Editing a nanobody against a RelE/ParE family toxin

The binder covers a surface where β-strand residues near the target's N-terminus lie beside helices, mixing hydrophobic side chains, exposed backbone and charges of both signs. The target is a RelE/ParE family toxin of a type II toxin-antitoxin system from Pseudomonadota, and the binder is a 112-residue nanobody. All structures and outcomes here are computed predictions, not laboratory measurements.

Target sequence: MTYELAFVESALKEWRKLAAPLREQFKAKLRERLVRPHVPSARLHGLPDCYKIKLRAAGYRLVYQVDDKIVLVTVIAVGKRSKSDVYRAAEGRAKR

Starting binder: EVQLVESGGGLVQAGGSLRLSCVASGIFLGFDYMAWYRQPPGNERDWVATIKIRRIKYADSVKGRFTVSRDNAKNTLYLQMNSLEPEDTATYYCWDYIDDIWGQGTLVTVSS

Residues are numbered sequentially along each chain, not by an antibody scheme. Every edit is made in the binder, and each design is built from and compared with the working design, the best so far.

Q: What happens to binding in the Y97D design?

A: It likely stays put, and the edit is not kept. In CDR3, Tyr97 hydrogen-bonds through its backbone to the target's Arg16. Aspartate keeps that bond and adds a salt bridge to the same arginine, but the binder's Asp99 loses a hydrogen bond to target Trp15. The gain and loss may cancel.

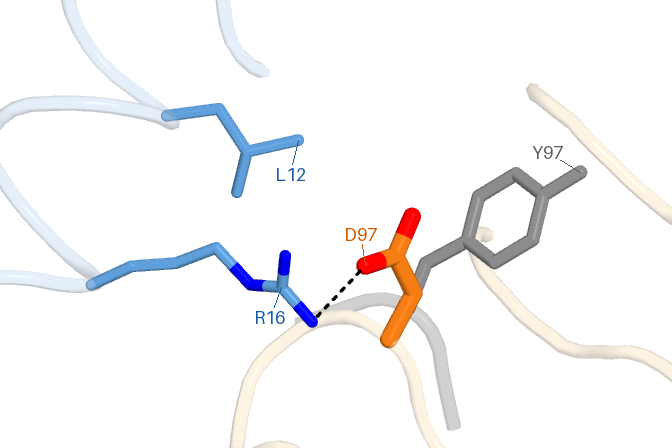
Y97D beside target Leu12 and Arg16, with the old side chain gray, the new one orange and target residues blue. In every panel, a dashed line is a polar contact in that particular model; the text goes by what most predictions agree on, which may be fewer bonds.

Q: How would you describe the impact of Y33R on binding?

A: Positive, most likely, and this becomes the working design. In CDR1, Tyr33 rests against target Ala6 and hydrogen-bonds to the backbone of Phe7. Arginine instead forms a salt bridge with target Glu9 and lies against Leu12. The binder's Asp32 takes over the tyrosine's contacts, giving up its bond to target Leu5 and leaving the like-charged Glu4. Better charge pairing plausibly explains the gain.

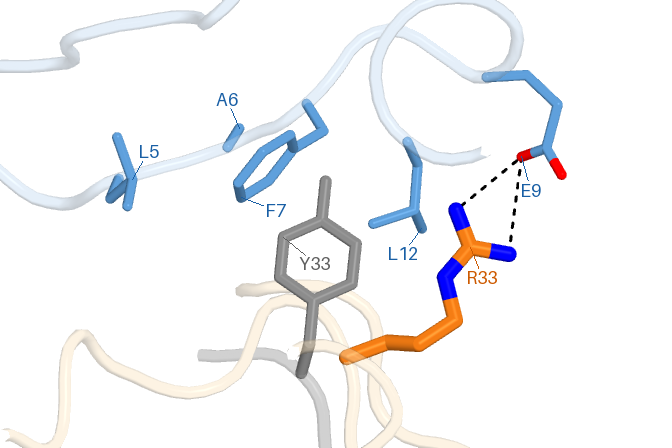
Y33R with target Ala6, Phe7, Glu9 and Leu12.

Q: If we make F31I, do we lose affinity?

A: Yes, predicted affinity falls sharply, so Phe31 stays. Neither side chain makes a steady target contact from this CDR1 position, so direct contacts do not explain the loss. The binder shifts, and its Ile27 lets go of target Lys27, which suggests that the ring influences how the loop sits.

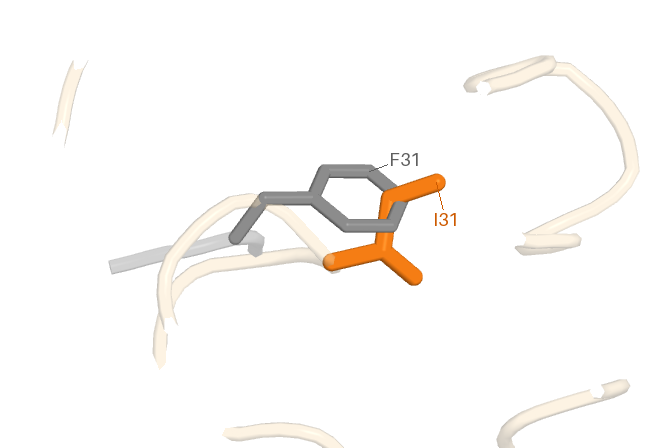
F31I, with the old binder laid onto the new pose and no target residue close enough to draw.

Q: Do K52R and I98Y together render the binder less effective at binding the target?

A: No, it is predicted to be more effective, and both edits join Y33R in the working design. In CDR2, Lys52 only grazes target Glu9, whereas arginine lies against Glu4 and hydrogen-bonds to the backbone of Leu5. In CDR3, Ile98 contacts target Phe7 and Trp15; tyrosine contacts Leu5 and Phe7 and keeps the backbone bond to Trp15. The pose shifts, settling the binder's Phe28 against target Leu5, Lys27 and Leu30. Both longer side chains may reach the strand better, but neither edit can be credited alone.

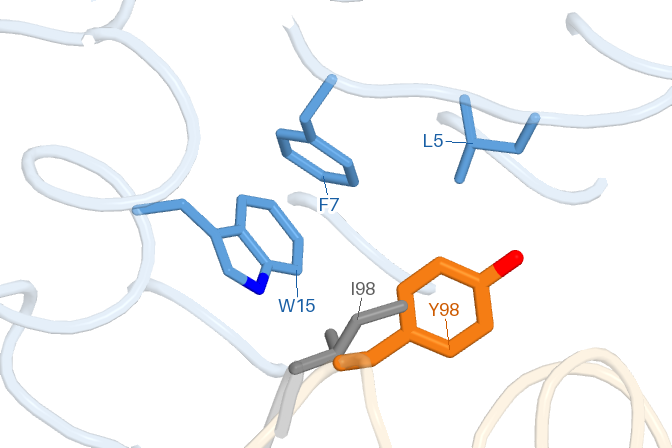
I98Y with target Leu5, Phe7 and Trp15.

Q: What happens to binding with D100N?

A: It likely holds steady, and the working design is unchanged. Aspartate and asparagine at this CDR3 position both lean on target Arg16. They are similar in size, so the negative charge appears dispensable.

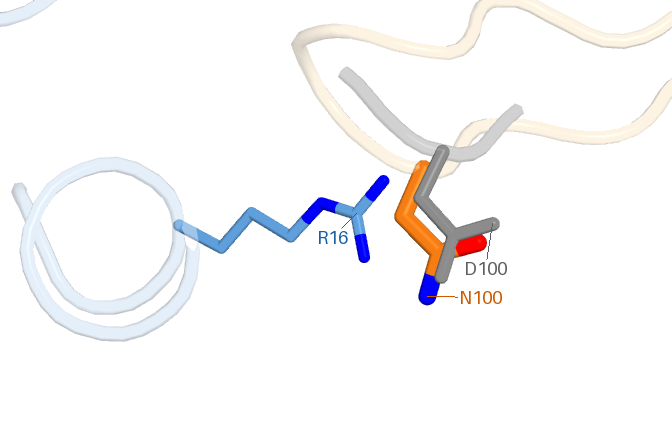
D100N beside target Arg16.

Q: How would you describe the impact of I53F?

A: Negative, most likely, so Ile53 stays. This CDR2 residue touches target Glu4, and phenylalanine reaches Leu5 as well. However, the binder's Phe28 loses its contacts with target Leu5, Lys27 and Leu30. The bulkier ring may buy its local contact by disturbing the fit of CDR1.

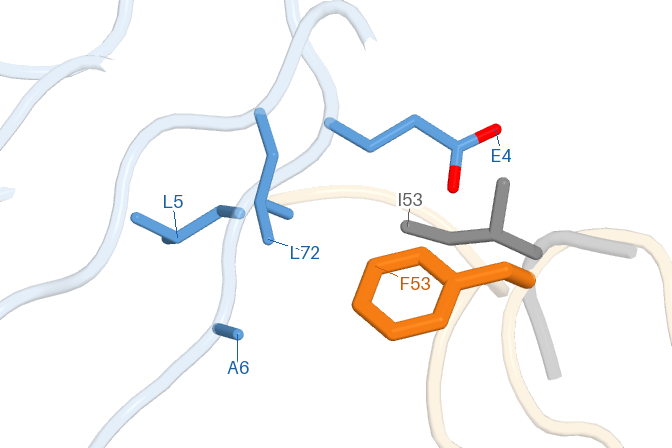
I53F with target Glu4, Leu5, Ala6 and Leu72, the old binder laid onto the new pose.

Q: If we make D99R, do we lose affinity?

A: Yes, predicted affinity drops steeply, and the edit is discarded. Asp99 in CDR3 forms salt bridges with target Arg23 and Lys27, though it also sits near the acidic Glu24. With arginine, the binder cannot be placed reliably. Repulsion from the two basic residues probably outweighs any attraction to the glutamate.

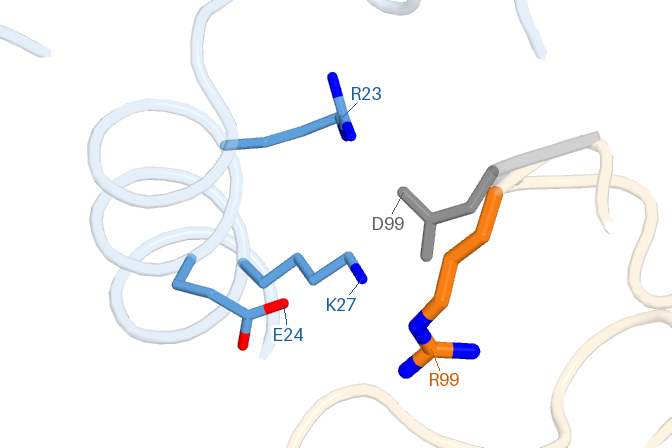
D99R laid onto the earlier design's pose, with target Arg23, Glu24 and Lys27.

Q: Do F28W and Y97T together render the binder less effective?

A: Yes, far less effective in the prediction, and neither is kept. Phe28 in CDR1 nestles among target Leu5, Lys27, Leu30 and Arg31, while tryptophan finds no lasting contact in a shifted pose. Threonine hydrogen-bonds to target Arg16 but lacks the tyrosine's contact with Leu12. The binder's Arg52 also loses its bond to the target strand. Tryptophan may be too bulky here, although the two edits cannot be separated.

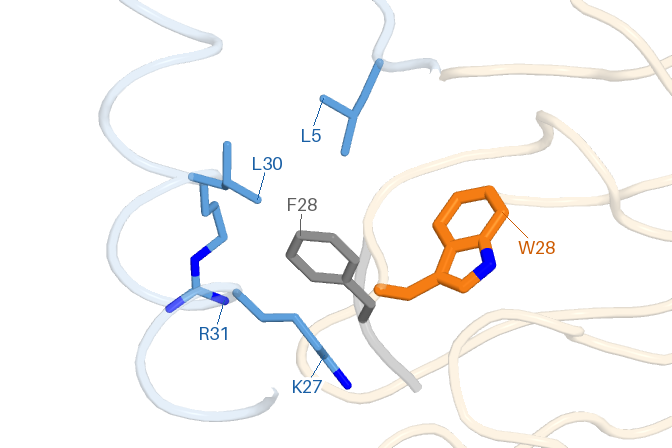
F28W with target Leu5, Lys27, Leu30 and Arg31.

Q: What happens to binding in the R54M design?

A: It likely goes down a long way, so Arg54 stays. This CDR2 arginine hydrogen-bonds to the backbone of target Thr2. Methionine's side chain cannot donate that bond and makes no stable contact, which suggests that arginine anchors this end of the interface.

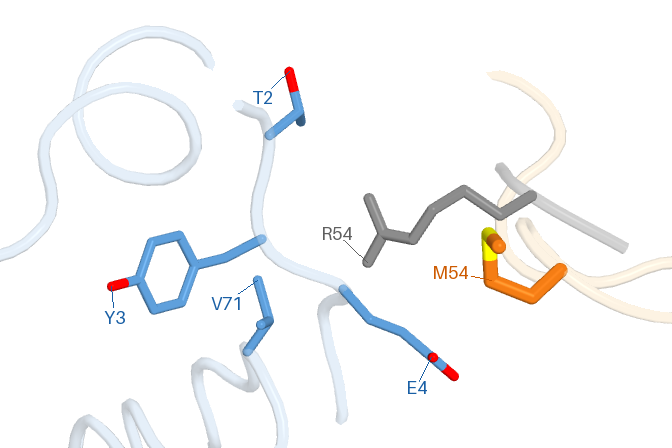
R54M with target Thr2, Tyr3, Glu4 and Val71.

Q: How would you describe the combined impact of L29Y and Y98D?

A: Strongly negative, most likely, and both are dropped. Leu29 in CDR1 touches target Leu5 and Leu34, and the binder's Tyr98 covers target Leu5 and Phe7. The edited binder has no dependable pose. A charge facing hydrophobic side chains could be responsible, as could crowding by the new tyrosine, or both.

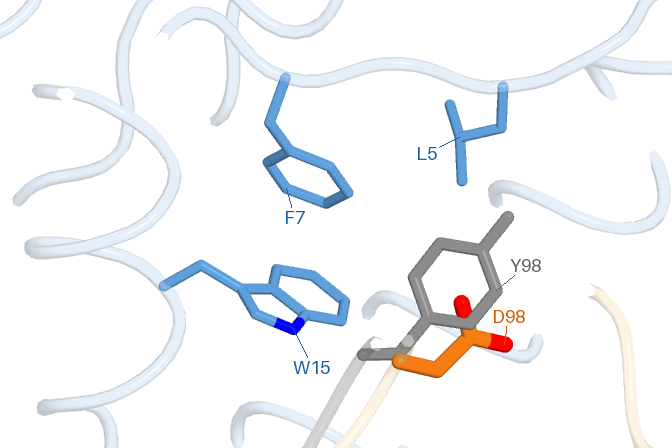
Y98D laid onto the earlier design's pose, with target Leu5, Phe7 and Trp15.

Q: If we make I27T and F28L, do we lose affinity?

A: Yes, computed affinity falls greatly, and the working design stands. In CDR1, Ile27 only brushes target Arg31, whereas threonine hydrogen-bonds to Glu24 and touches Lys27. But leucine trades the broad packing of Phe28 for a glancing contact with target Arg31, and as the pose shifts, the binder's Leu29 leaves target Leu5 and Leu34. New polar contacts, including salt bridges from CDR2 to target Glu4, apparently cannot replace that hydrophobic cover.

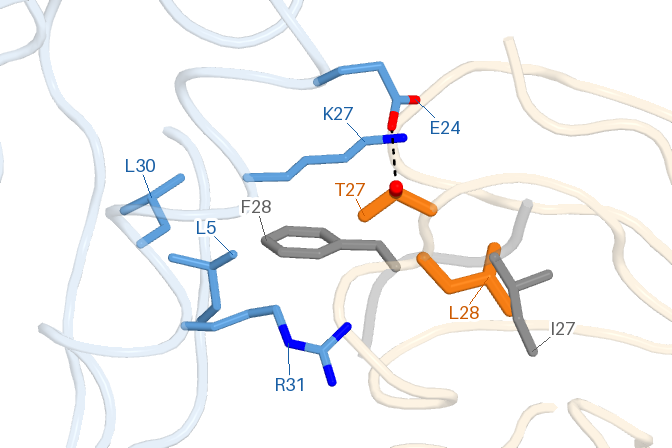
I27T and F28L with target Leu5, Glu24, Lys27, Leu30 and Arg31.

Q: Do I27F and F28L together render the binder less effective?

A: Yes, it is expected to be less effective, and neither is kept. Phe27, like isoleucine, hardly reaches target Arg31. The binder's Leu28 keeps the backbone bond to Arg31 but rests on target Ala28 instead of the patch around Leu5, and its neighbour Leu29 loses target Leu34. Both designs containing F28L thin out the packing on this patch, a plausible cause, though neither tests that edit alone.

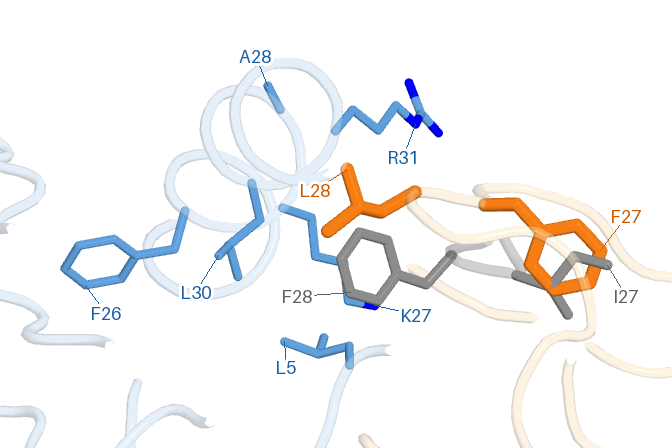
I27F and F28L with target Leu5, Lys27, Ala28, Leu30 and Arg31.

Q: What happens to binding with D99P?

A: It likely falls severely, so Asp99 stays. Proline cannot form the salt bridges to target Arg23 and Lys27, and no reliable pose emerges. It may also distort CDR3, but the similar result with arginine points to the missing acid as a shared cause.

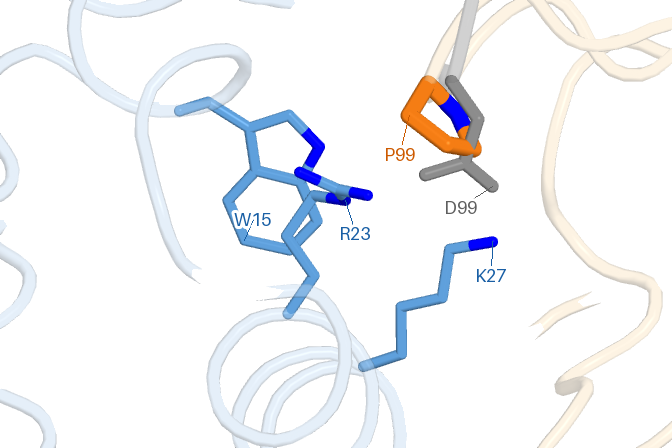
D99P with target Trp15, Arg23 and Lys27.

Q: How would you describe the impact of Y97F?

A: Negligible, most likely, and Tyr97 is retained. Phenylalanine preserves the contact with target Leu12 and the backbone bond to Arg16, and also touches Phe7. Since aspartate is tolerated in an earlier design too, the backbone bond may matter more here than the side chain.

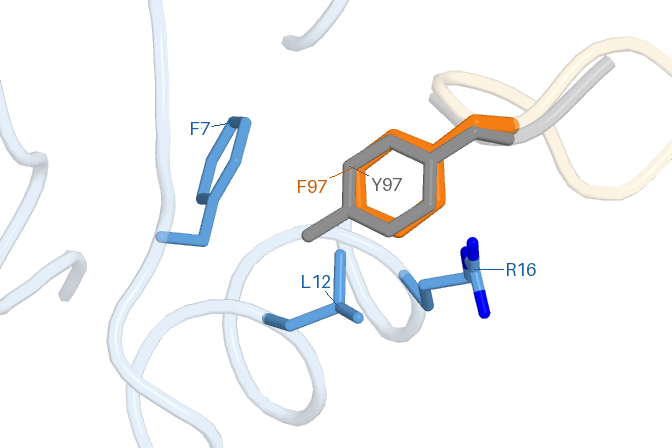
Y97F with target Phe7, Leu12 and Arg16.

Q: If we make D100Q, do we lose affinity?

A: Yes, modelled affinity falls, and the edit is set aside. Glutamine leans on target Arg16 as aspartate does and adds a hydrogen bond to it, while the binder's Tyr98 gains one to the backbone of target Leu5. These contacts do not explain the loss. As asparagine is tolerated, the extra length may be the cost.

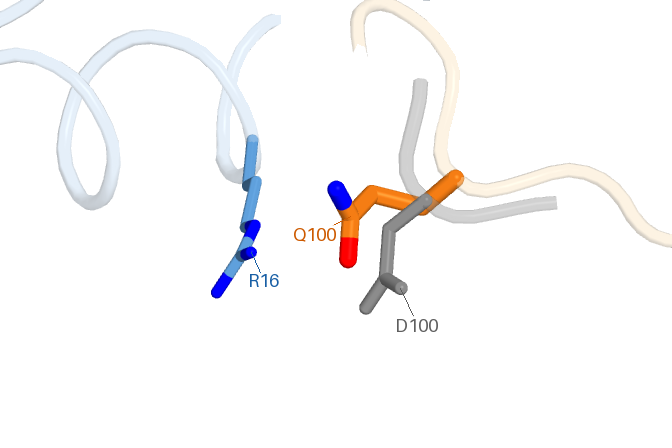
D100Q beside target Arg16.

Q: Does F28D render the binder less effective at binding the target?

A: No, it is predicted to be more effective, and the edit enters the working design. Aspartate gives up the ring's packing, forms a salt bridge with target Arg31 and makes backbone hydrogen bonds to Glu24 and Lys27. The pose shifts: the binder's Leu29 withdraws, and its Phe31 moves onto target Leu5, Lys27, Arg31 and Leu34. The hydrophobic patch thus stays covered while a charge pair is added, which may be what separates this design from those with tryptophan or leucine here.

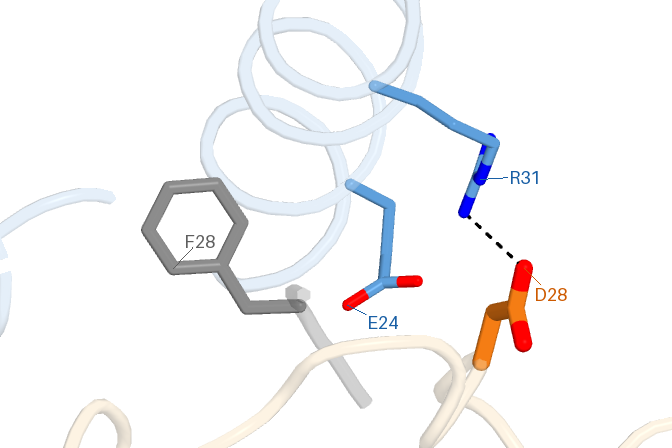
F28D with target Glu24 and Arg31, the old binder laid onto the new pose.

Q: What happens to binding in the F31Q design?

A: It likely goes down sharply, so Phe31 stays. The binder adopts a different pose, with glutamine touching target Lys83 and making backbone hydrogen bonds to Ser84 and Arg88. A polar amide is probably a poor substitute for the ring against target Leu5 and Leu34. Isoleucine fares badly even before the ring has those contacts, so phenylalanine may also shape the loop.

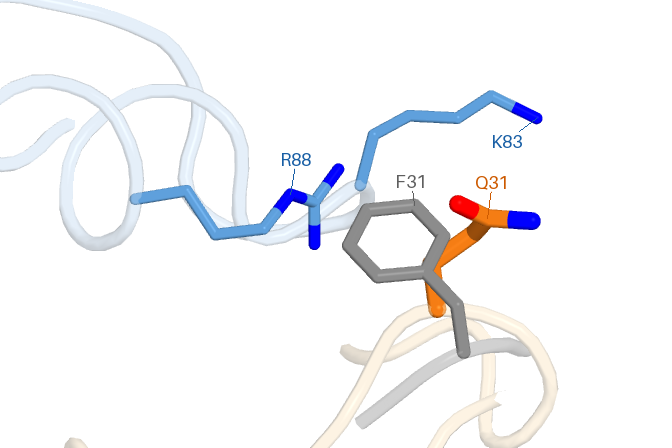
F31Q with target Lys83 and Arg88, the old binder laid onto the new pose.

The best design overall carries F28D, Y33R, K52R and I98Y. It is predicted to bind far better than the start, with a confidently modelled interface.

Final binder: EVQLVESGGGLVQAGGSLRLSCVASGIDLGFDRMAWYRQPPGNERDWVATIRIRRIKYADSVKGRFTVSRDNAKNTLYLQMNSLEPEDTATYYCWDYYDDIWGQGTLVTVSS

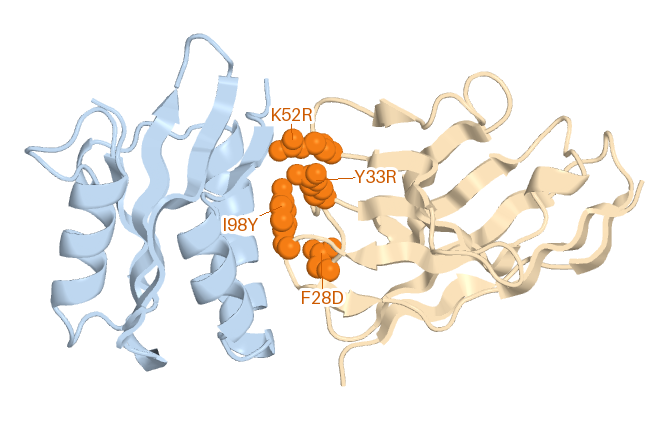
The whole final complex, with the target pale blue, the binder pale orange and side chains that differ from the start as orange spheres.

The predictions favor a binder that covers the target's hydrophobic patch with aromatic rings: Phe31 on target Leu5 and Leu34, and Tyr98 on target Leu5 and Phe7. They favor acids facing the basic helix, with Asp28 paired to target Arg31 and Asp99 to target Arg23. Along the target's N-terminal stretch they favor arginines at binder positions 52 and 54, which meet Glu4 and hydrogen-bond to exposed backbone. Arginine is also preferred to tyrosine at 33, although it has no steady contact in the final pose.

Binder position 97 accepts tyrosine, phenylalanine or aspartate, and position 100 a short aspartate or asparagine. The predictions argue against replacing Phe31, Arg54 or Asp99, enlarging residues 53 or 100, and trading away hydrophobic cover for polar contacts unless another side chain takes over the patch.